The target was 5-carboxymethyl-2-hydroxymuconate isomerase from Acinetobacter. The site was a largely helical surface, mixing aromatic, polar and charged side chains, against which a 118-residue nanobody was designed. All structures and effects described here were predicted by a structural model and, though plausible, were not verified by measurement.

Target sequence: MPQMFIDYSDNIQNLDQKKLMLGLNHALFDTGLVSDAHDIKSRIQSVSDYLIGFGDNQQAFIFVRLQGLSGRSEEQKNLMTENLSQFLQSFQDYSAQGLEIQLCVEFAEMPREIYKKVFVKK

Starting nanobody: EVQLVESGGGLVQPGGSLRLSCAASGFDFEFASMSWVRQAPGKGLEWIGRIWYGGLTNYNPSLKSLVTISRDNSKNTLYLQMNSLRAEDTATYYCARGLTALGGATYWGQGTTVTVSS

Predicted complex (target, then binder):
């Protein structure tokens, strides 16, 4: 149900991708607003073709989109993004010498009535 | 199986200090945000503060000068240091995972009782 999409500029080196995803999943779960941790599905991508502003700077980014079903209050959505942001600020398992890093988090709503999930055993 | 077990409570004199511990098991303690909450006799729950991954803390503003929350990830243990204790600090103290100032903890301990009395 919650989907987490994570992109980061590849001038951030040696980023521990699994640790970042695990930490973000825990931060979301710790809001108390997700009933089953196994519903959190995260994926991460290192981006080689990025541009920040006009490219004349020493910057990087880590971007997190949390996609969730409609029906949550603004206070609940703010709690979710605040928890994710707090984890991002504390996460330091990467190398980014001389870079200023933009840590970005957003919540994107998915209309409940058009979302489908089923389980298939193989 | 998740367990949160508080310890270190007891009788302490006004003006004294006390350190409470919370031993955690059954989850990835390092990644969890952890909170302390107290309940004085006959009162509601009062949030004390929260510690995040990496050690960042947030405190109830009315208690900030009296308490310090810390964690030791190698021992899976959460701590609450309390100083300059007063009779009004008499309460049962709970550790919790994920509690915000607005509530919503995912797991709770059973509590440890602190009595501040001369």
């Amino acid at each position: 149900m919650p989907q987490m999409f994570i992109d980061y500029s590849d001038n951030i080196q040696n980023l521990d991708q699994k640790k970042l995803m695990l930490g973000l999943n825990h931060a979301l779960f710790d809001t108390g607003l997700v009933s089953d941790a196994h519903d959190i599905k995260s994926r991460i991508q290192s981006v080689s073709d990025y541009l920040i502003g006009f490219g004349d700077n020493q910057q990087a980014f880590i971007f997190v989109r949390l996609q969730g079903l409609s029906g949550r209050s603004e206070e609940q959505k703010n709690l979710m993004t605040e928890n994710l942001s707090q984890f991002l600020q504390s996460f330091q398992d990467y190398s980014a010498q001389g870079l200023e890093i933009q840590l970005c988090v957003e919540f994107a709503e998915m209309p409940r009535e058009i979302y489908k999930k089923v389980f298939v055993k193989k | 199986e998740v367990q949160l077990v508080e310890s270190g409570g007891g009788l302490v004199q006004p003006g004294g200090s006390l350190r409470l511990s919370c031993a955690a098991s059954g989850f990835d303690f390092e990644f969890a945000s952890m909170s302390w909450v107290r309940q004085a006799p006959g009162k509601g729950l009062e949030w004390i503060g929260r510690i995040w991954y990496g050690g960042l803390t947030n405190y109830n503003p009315s208690l900030k000068s009296l308490v310090t929350i810390s964690r030791d990830n190698s021992k899976n243990t959460l701590y609450l240091q309390m100083n300059s204790l007063r009779a009004e600090d008499t309460a049962t103290y709970y550790c919790a995972r994920g509690l915000t100032a607005l509530g919503g903890a995912t797991y709770w301990g059973q509590g440890t009782t602190v009595t501040v009395s001369s």

Residues were numbered sequentially along each chain, not by an antibody scheme. Initially, the binder's CDR1 loop laid Phe31 against target Lys19, Leu22, Gly23 and His26, while CDR2 presented Trp52 and Tyr53 to a second helix. Binder Ser33 in CDR1 and Arg97 in CDR3 converged on target Asp30.

Tryptophan in place of binder Tyr53 was expected to weaken the complex greatly. The indole kept tyrosine's packing against target Lys19, Phe87, Ser90 and Phe91, but lacked its hydrogen bond to Lys19, and binder Arg97 came away from target Phe29. The larger ring may have fitted only by disturbing other contacts.

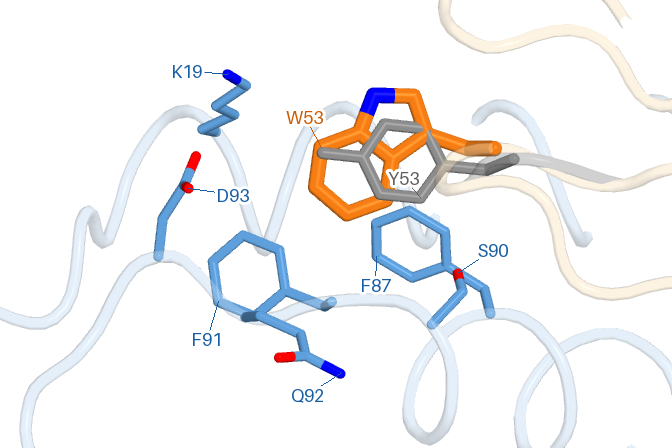
Tryptophan (orange) in place of binder Tyr53 (gray), with target residues including Lys19, Phe87, Ser90 and Phe91 (blue). These views use one predicted model apiece and draw its polar contacts as dashes; the description keeps to bonds found in a majority of the models.

For isoleucine in place of binder Thr106, in CDR3, the predicted verdict was a gain. Threonine had rested against target Phe29 alone, whereas isoleucine also reached Asp30 and Gly32. A larger, nonpolar side chain probably covered the surface around the aromatic ring better, and this mutant became the best design so far.

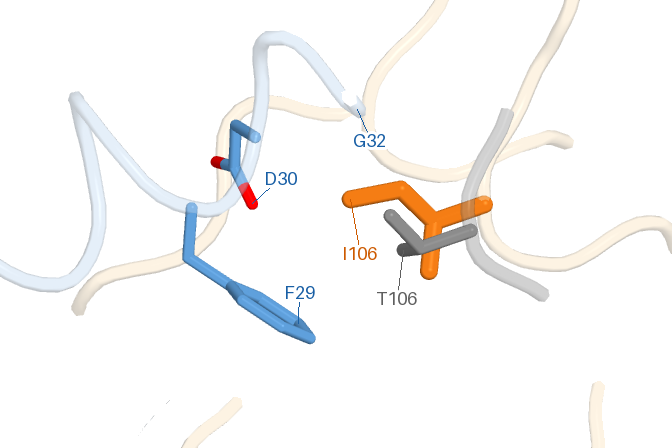
Isoleucine in place of binder Thr106, with target Phe29, Asp30 and Gly32.

Serine in place of binder Thr100 and threonine in place of Ile106 were examined together: predicted binding worsened. Serine only grazed target Leu79, against which Thr100 had packed, and position 106 again met only target Phe29. Undoing the preceding gain could have accounted for the loss, leaving serine's share uncertain.

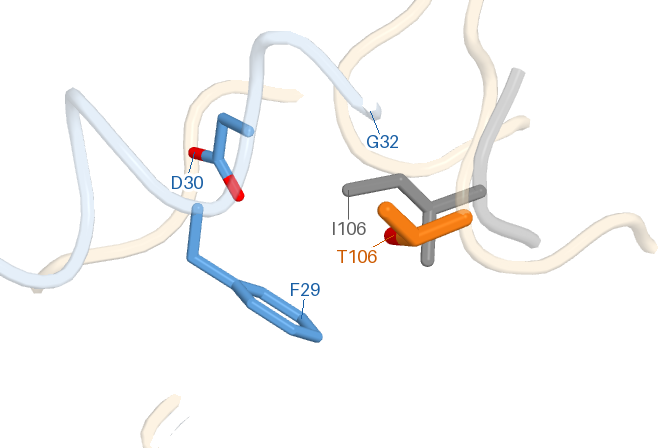
Threonine in place of binder Ile106, with target Phe29, Asp30 and Gly32.

The mutant with arginine in place of binder Ser33 and histidine in place of Gly98 was dropped, being predicted to bind worse. Serine's two hydrogen bonds to target Asp30 gave way to one from arginine to target Asn83. Histidine found no lasting partner, where glycine had brushed Asp30. Binder Tyr53 and Arg97 also lost hydrogen bonds, suggesting that added bulk at either position shifted the interface.

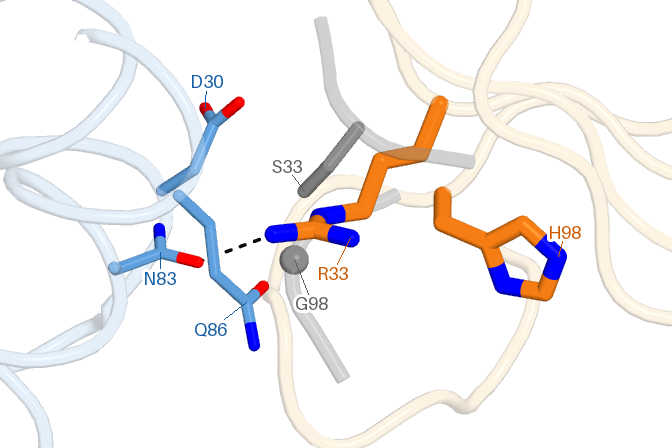
Arginine and histidine in place of binder Ser33 and Gly98, with target Asp30, Asn83 and Gln86.

Leucine in place of binder Arg97 disfavored binding in the model. Arginine had formed a salt bridge with target Asp30, hydrogen-bonded to His26 and lain against Phe29. Leucine, shorter and uncharged, retained only a marginal contact with Asp30, so both reach and charge probably mattered.

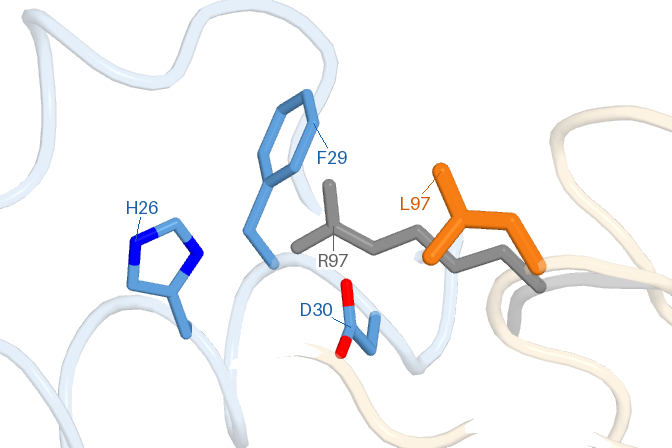
Leucine in place of binder Arg97, with target His26, Phe29 and Asp30.

Aspartate in place of binder Ile106 was expected to weaken the complex severely. Packing against target Phe29, Asp30 and Gly32 disappeared, as did a hydrogen bond from binder Ser33 to Asp30. A carboxylate was presumably ill suited to lying beside both an aromatic ring and another negative charge.

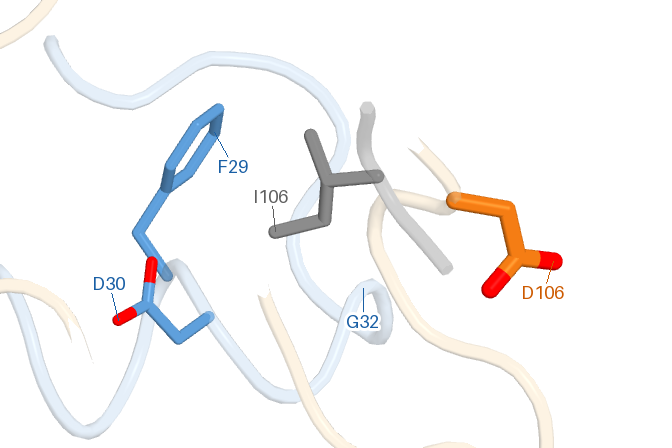
Aspartate in place of binder Ile106, with target Phe29, Asp30 and Gly32.

Serine in place of binder Thr100 was then assessed alone, and the computed verdict was neutral. Removing the methyl group loosened contact with target Leu79, while binder Leu102 picked up target Gln76. This pointed to position 106 as the source of the loss when the two mutations were paired. Thr100 was retained.

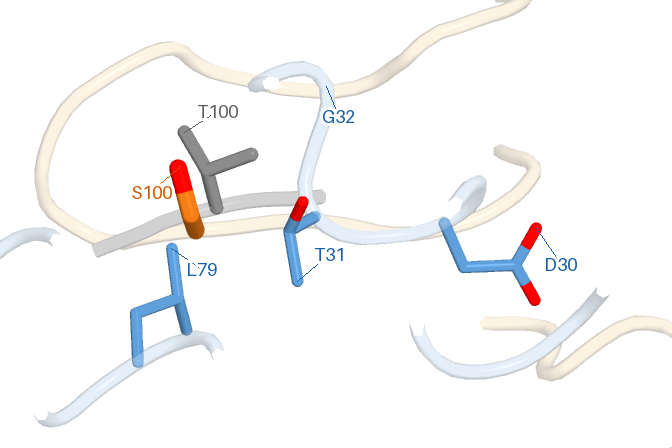
Serine in place of binder Thr100, with target Asp30, Thr31, Gly32 and Leu79.

It was tyrosine in place of binder Ser33, with leucine in place of Arg97, that came next: predicted binding worsened sharply. The model could not place this binder reliably, so no new contacts could be assigned. Both original side chains had engaged target Asp30, and replacing them plausibly removed a central polar anchor.

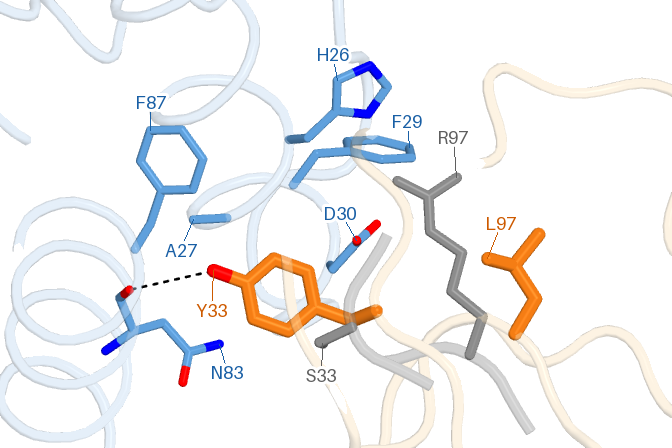
Tyrosine and leucine in place of binder Ser33 and Arg97, with target residues including His26, Phe29, Asp30 and Asn83.

The mutant with tyrosine in place of binder Phe31 showed neither gain nor loss in predicted binding. Its ring still lay against target Leu22, Gly23 and His26, though no longer against Lys19. The added hydroxyl seemed tolerated but made no new hydrogen bond to the target, and phenylalanine stayed.

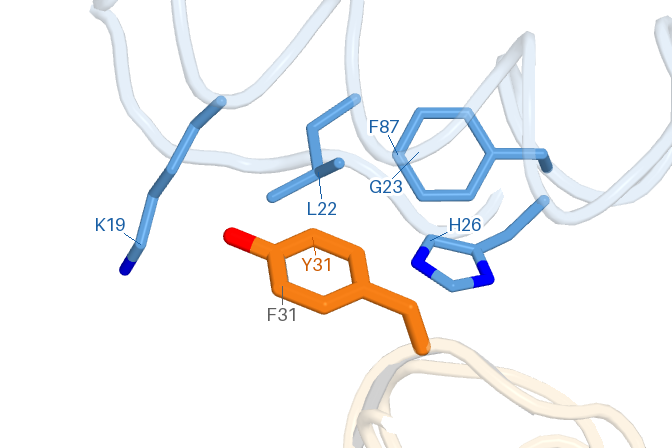
Tyrosine in place of binder Phe31, with target Lys19, Leu22, Gly23 and His26.

Tyrosines in place of both Arg97 and Gly98 in the binder's CDR3 strongly disfavored modelled binding. Each merely skimmed target Asp30, as glycine had, and arginine's salt bridge and hydrogen bond were gone. Binder Ile106 also parted from target Phe29. Lost charge and crowding were both plausible causes, but could not be separated.

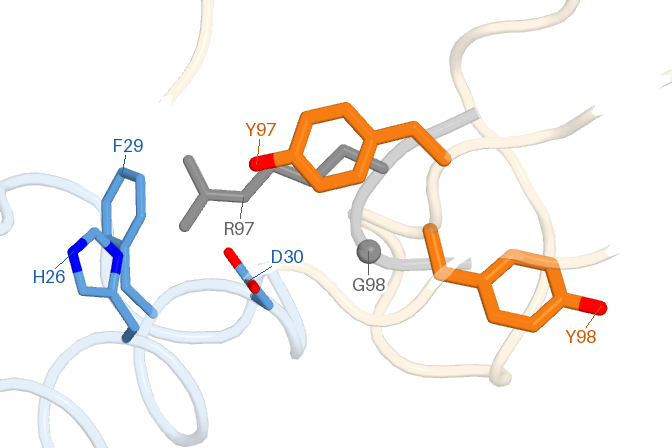
Tyrosines in place of binder Arg97 and Gly98, with target His26, Phe29 and Asp30.

Serine in place of binder Ala32, in CDR1, was expected to weaken the complex. Alanine had lightly touched target Asp30, and serine added only a glancing contact with His26. Meanwhile, binder Arg97 lost its packing against Asp30, and binder Tyr53 its hydrogen bond to target Lys19. The hydroxyl may have acted indirectly, by altering how the loop sat.

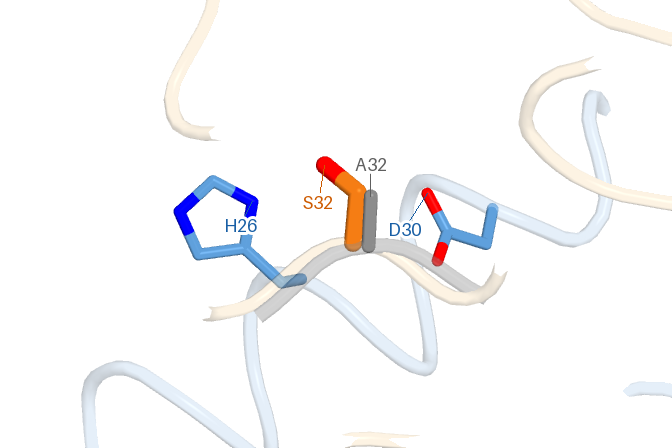
Serine in place of binder Ala32, with target His26 and Asp30.

For glycine in place of binder Leu99 together with proline in place of Gly104, the predicted verdict was a gain. Neither CDR3 position held a persistent target contact before or after, so a change in loop shape was a possible explanation. Binder Leu56 gained packing against target Gln89 and Ser90, although binder Tyr53 lost its bond to target Lys19 and binder Thr100 its packing against target Leu79. Both mutations joined Ile106 in the best design so far.

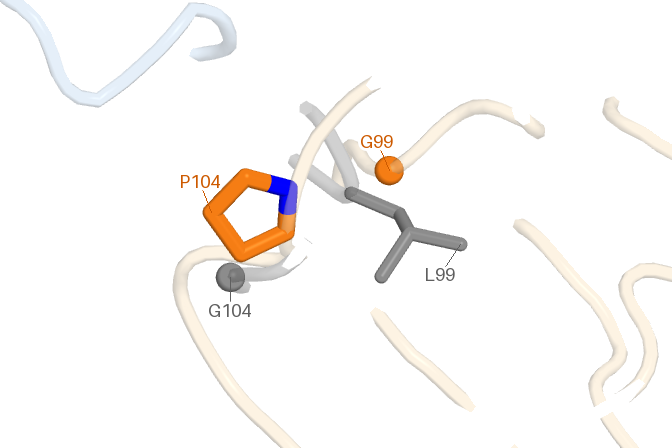
Glycine and proline in place of binder Leu99 and Gly104, with no target residue near enough to draw.

Tyrosine in place of binder Phe31 and phenylalanine in place of Leu56 were examined jointly: predicted binding worsened. Tyrosine preserved the contacts of Phe31, but the new ring in CDR2 exchanged target Gln89 and Ser90 for Gln86. Binder Tyr53 also lost a hydrogen bond it had by then formed with target Asp93. The earlier neutrality of Tyr31 cast suspicion on Phe56, although the background had since changed.

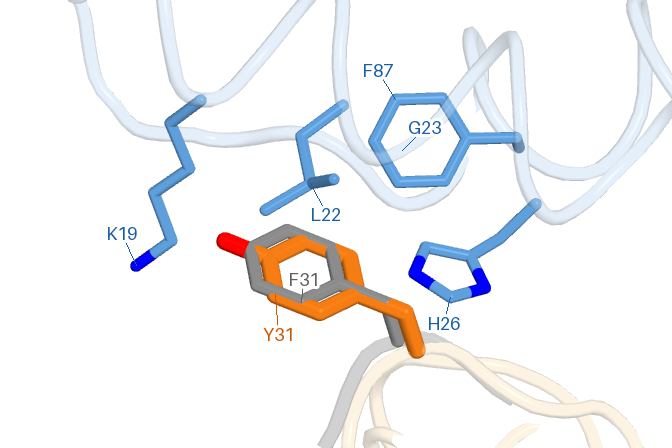
Tyrosine in place of binder Phe31, with target Lys19, Leu22, Gly23, His26 and Phe87.

The mutant with threonine in place of binder Arg50, in CDR2, was predicted to bind better and was kept as the best design so far. Arginine had only brushed target Asp30 and Asn83, and threonine made no lasting contact, but binder Leu102 now settled against target Glu82. Removing a long, charged side chain with no firm target partner may have let CDR3 sit more favorably.

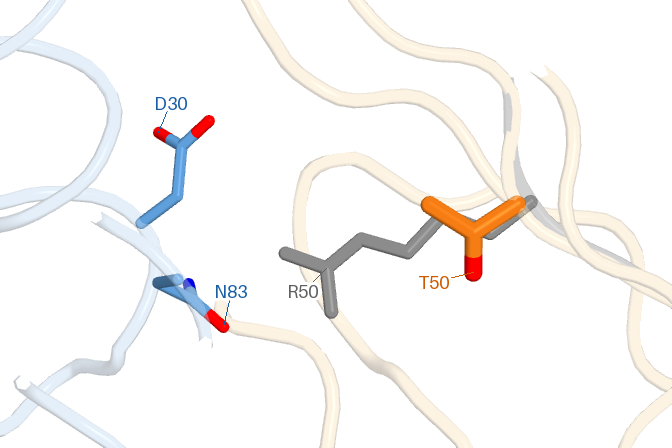
Threonine in place of binder Arg50, with target Asp30 and Asn83.

Glycine in place of binder Pro104 strongly disfavored predicted binding. Unlike proline, glycine made faint contacts with target Asp30, Thr31 and Leu79, yet binder Arg97 lost its hydrogen bond to target His26, and binder Leu102 left target Glu82. This reversal isolated the value of proline in this background, where its restricted backbone probably held CDR3 in shape.

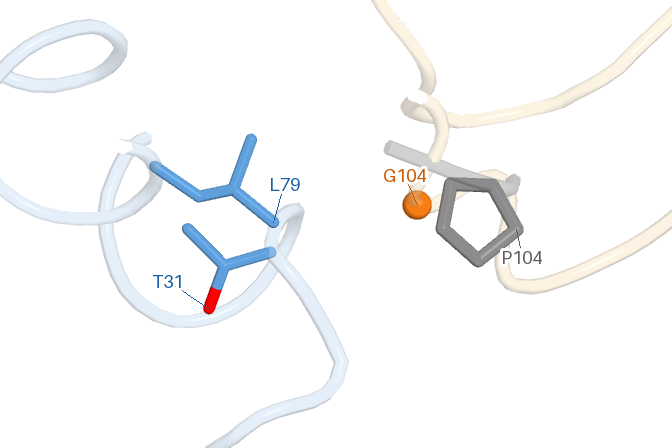
Glycine in place of binder Pro104, with target Thr31 and Leu79.

Glutamine in place of binder Tyr53 was expected to weaken the complex greatly. Tyrosine had packed against target Phe87 and Phe91, with a hydrogen bond to Asp93 and a backbone hydrogen bond to Ser90. Glutamine kept only the Phe87 contact, suggesting that a flexible amide could not stand in for the phenolic ring among these aromatic residues.

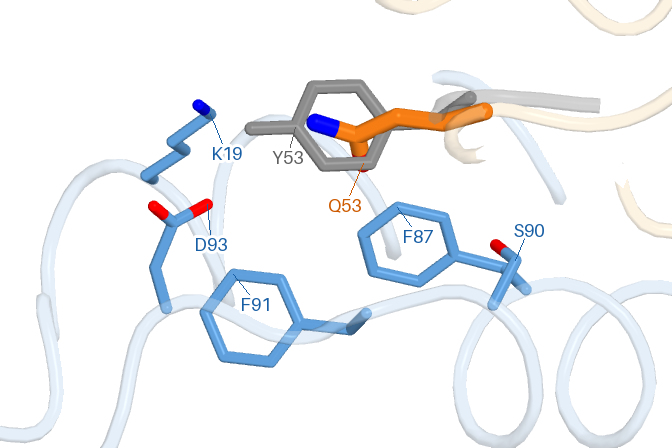
Glutamine in place of binder Tyr53, with target Phe87, Ser90, Phe91 and Asp93.

The best design overall carried threonine in place of Arg50, glycine in place of Leu99, proline in place of Gly104 and isoleucine in place of Thr106. It was predicted to bind far better than the starting nanobody, with a confidently modelled interface.

Final nanobody: EVQLVESGGGLVQPGGSLRLSCAASGFDFEFASMSWVRQAPGKGLEWIGTIWYGGLTNYNPSLKSLVTISRDNSKNTLYLQMNSLRAEDTATYYCARGGTALGPAIYWGQGTTVTVSS

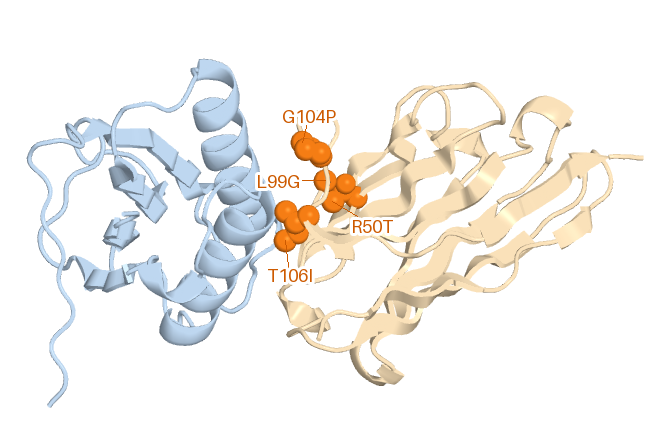
The final complex, with the target pale blue, the binder pale orange and side chains differing from the start as orange spheres.

Taken together, the predictions favored a binder that met target Asp30 with a small hydrogen-bonding side chain, Ser33, and a long cationic one, Arg97, flanked by nonpolar Ile106 against target Phe29. They also favored an aromatic ring at binder position 31, over target Leu22, Gly23 and His26, and tyrosine at position 53, beside target Phe87 and Phe91. Binder Trp52, Leu56, Asn58 and Leu102 completed the interface along the target helix from Glu82 to Ser90. Away from direct contact, the model preferred threonine to arginine at binder position 50, and proline at 104 in the company of Gly99. It disfavored negative charge at binder position 106, tryptophan or glutamine at 53, serine at 32 and the loss of Arg97, along with bulkier residues at 33, 56 and 98, although these last were tested only in double mutants.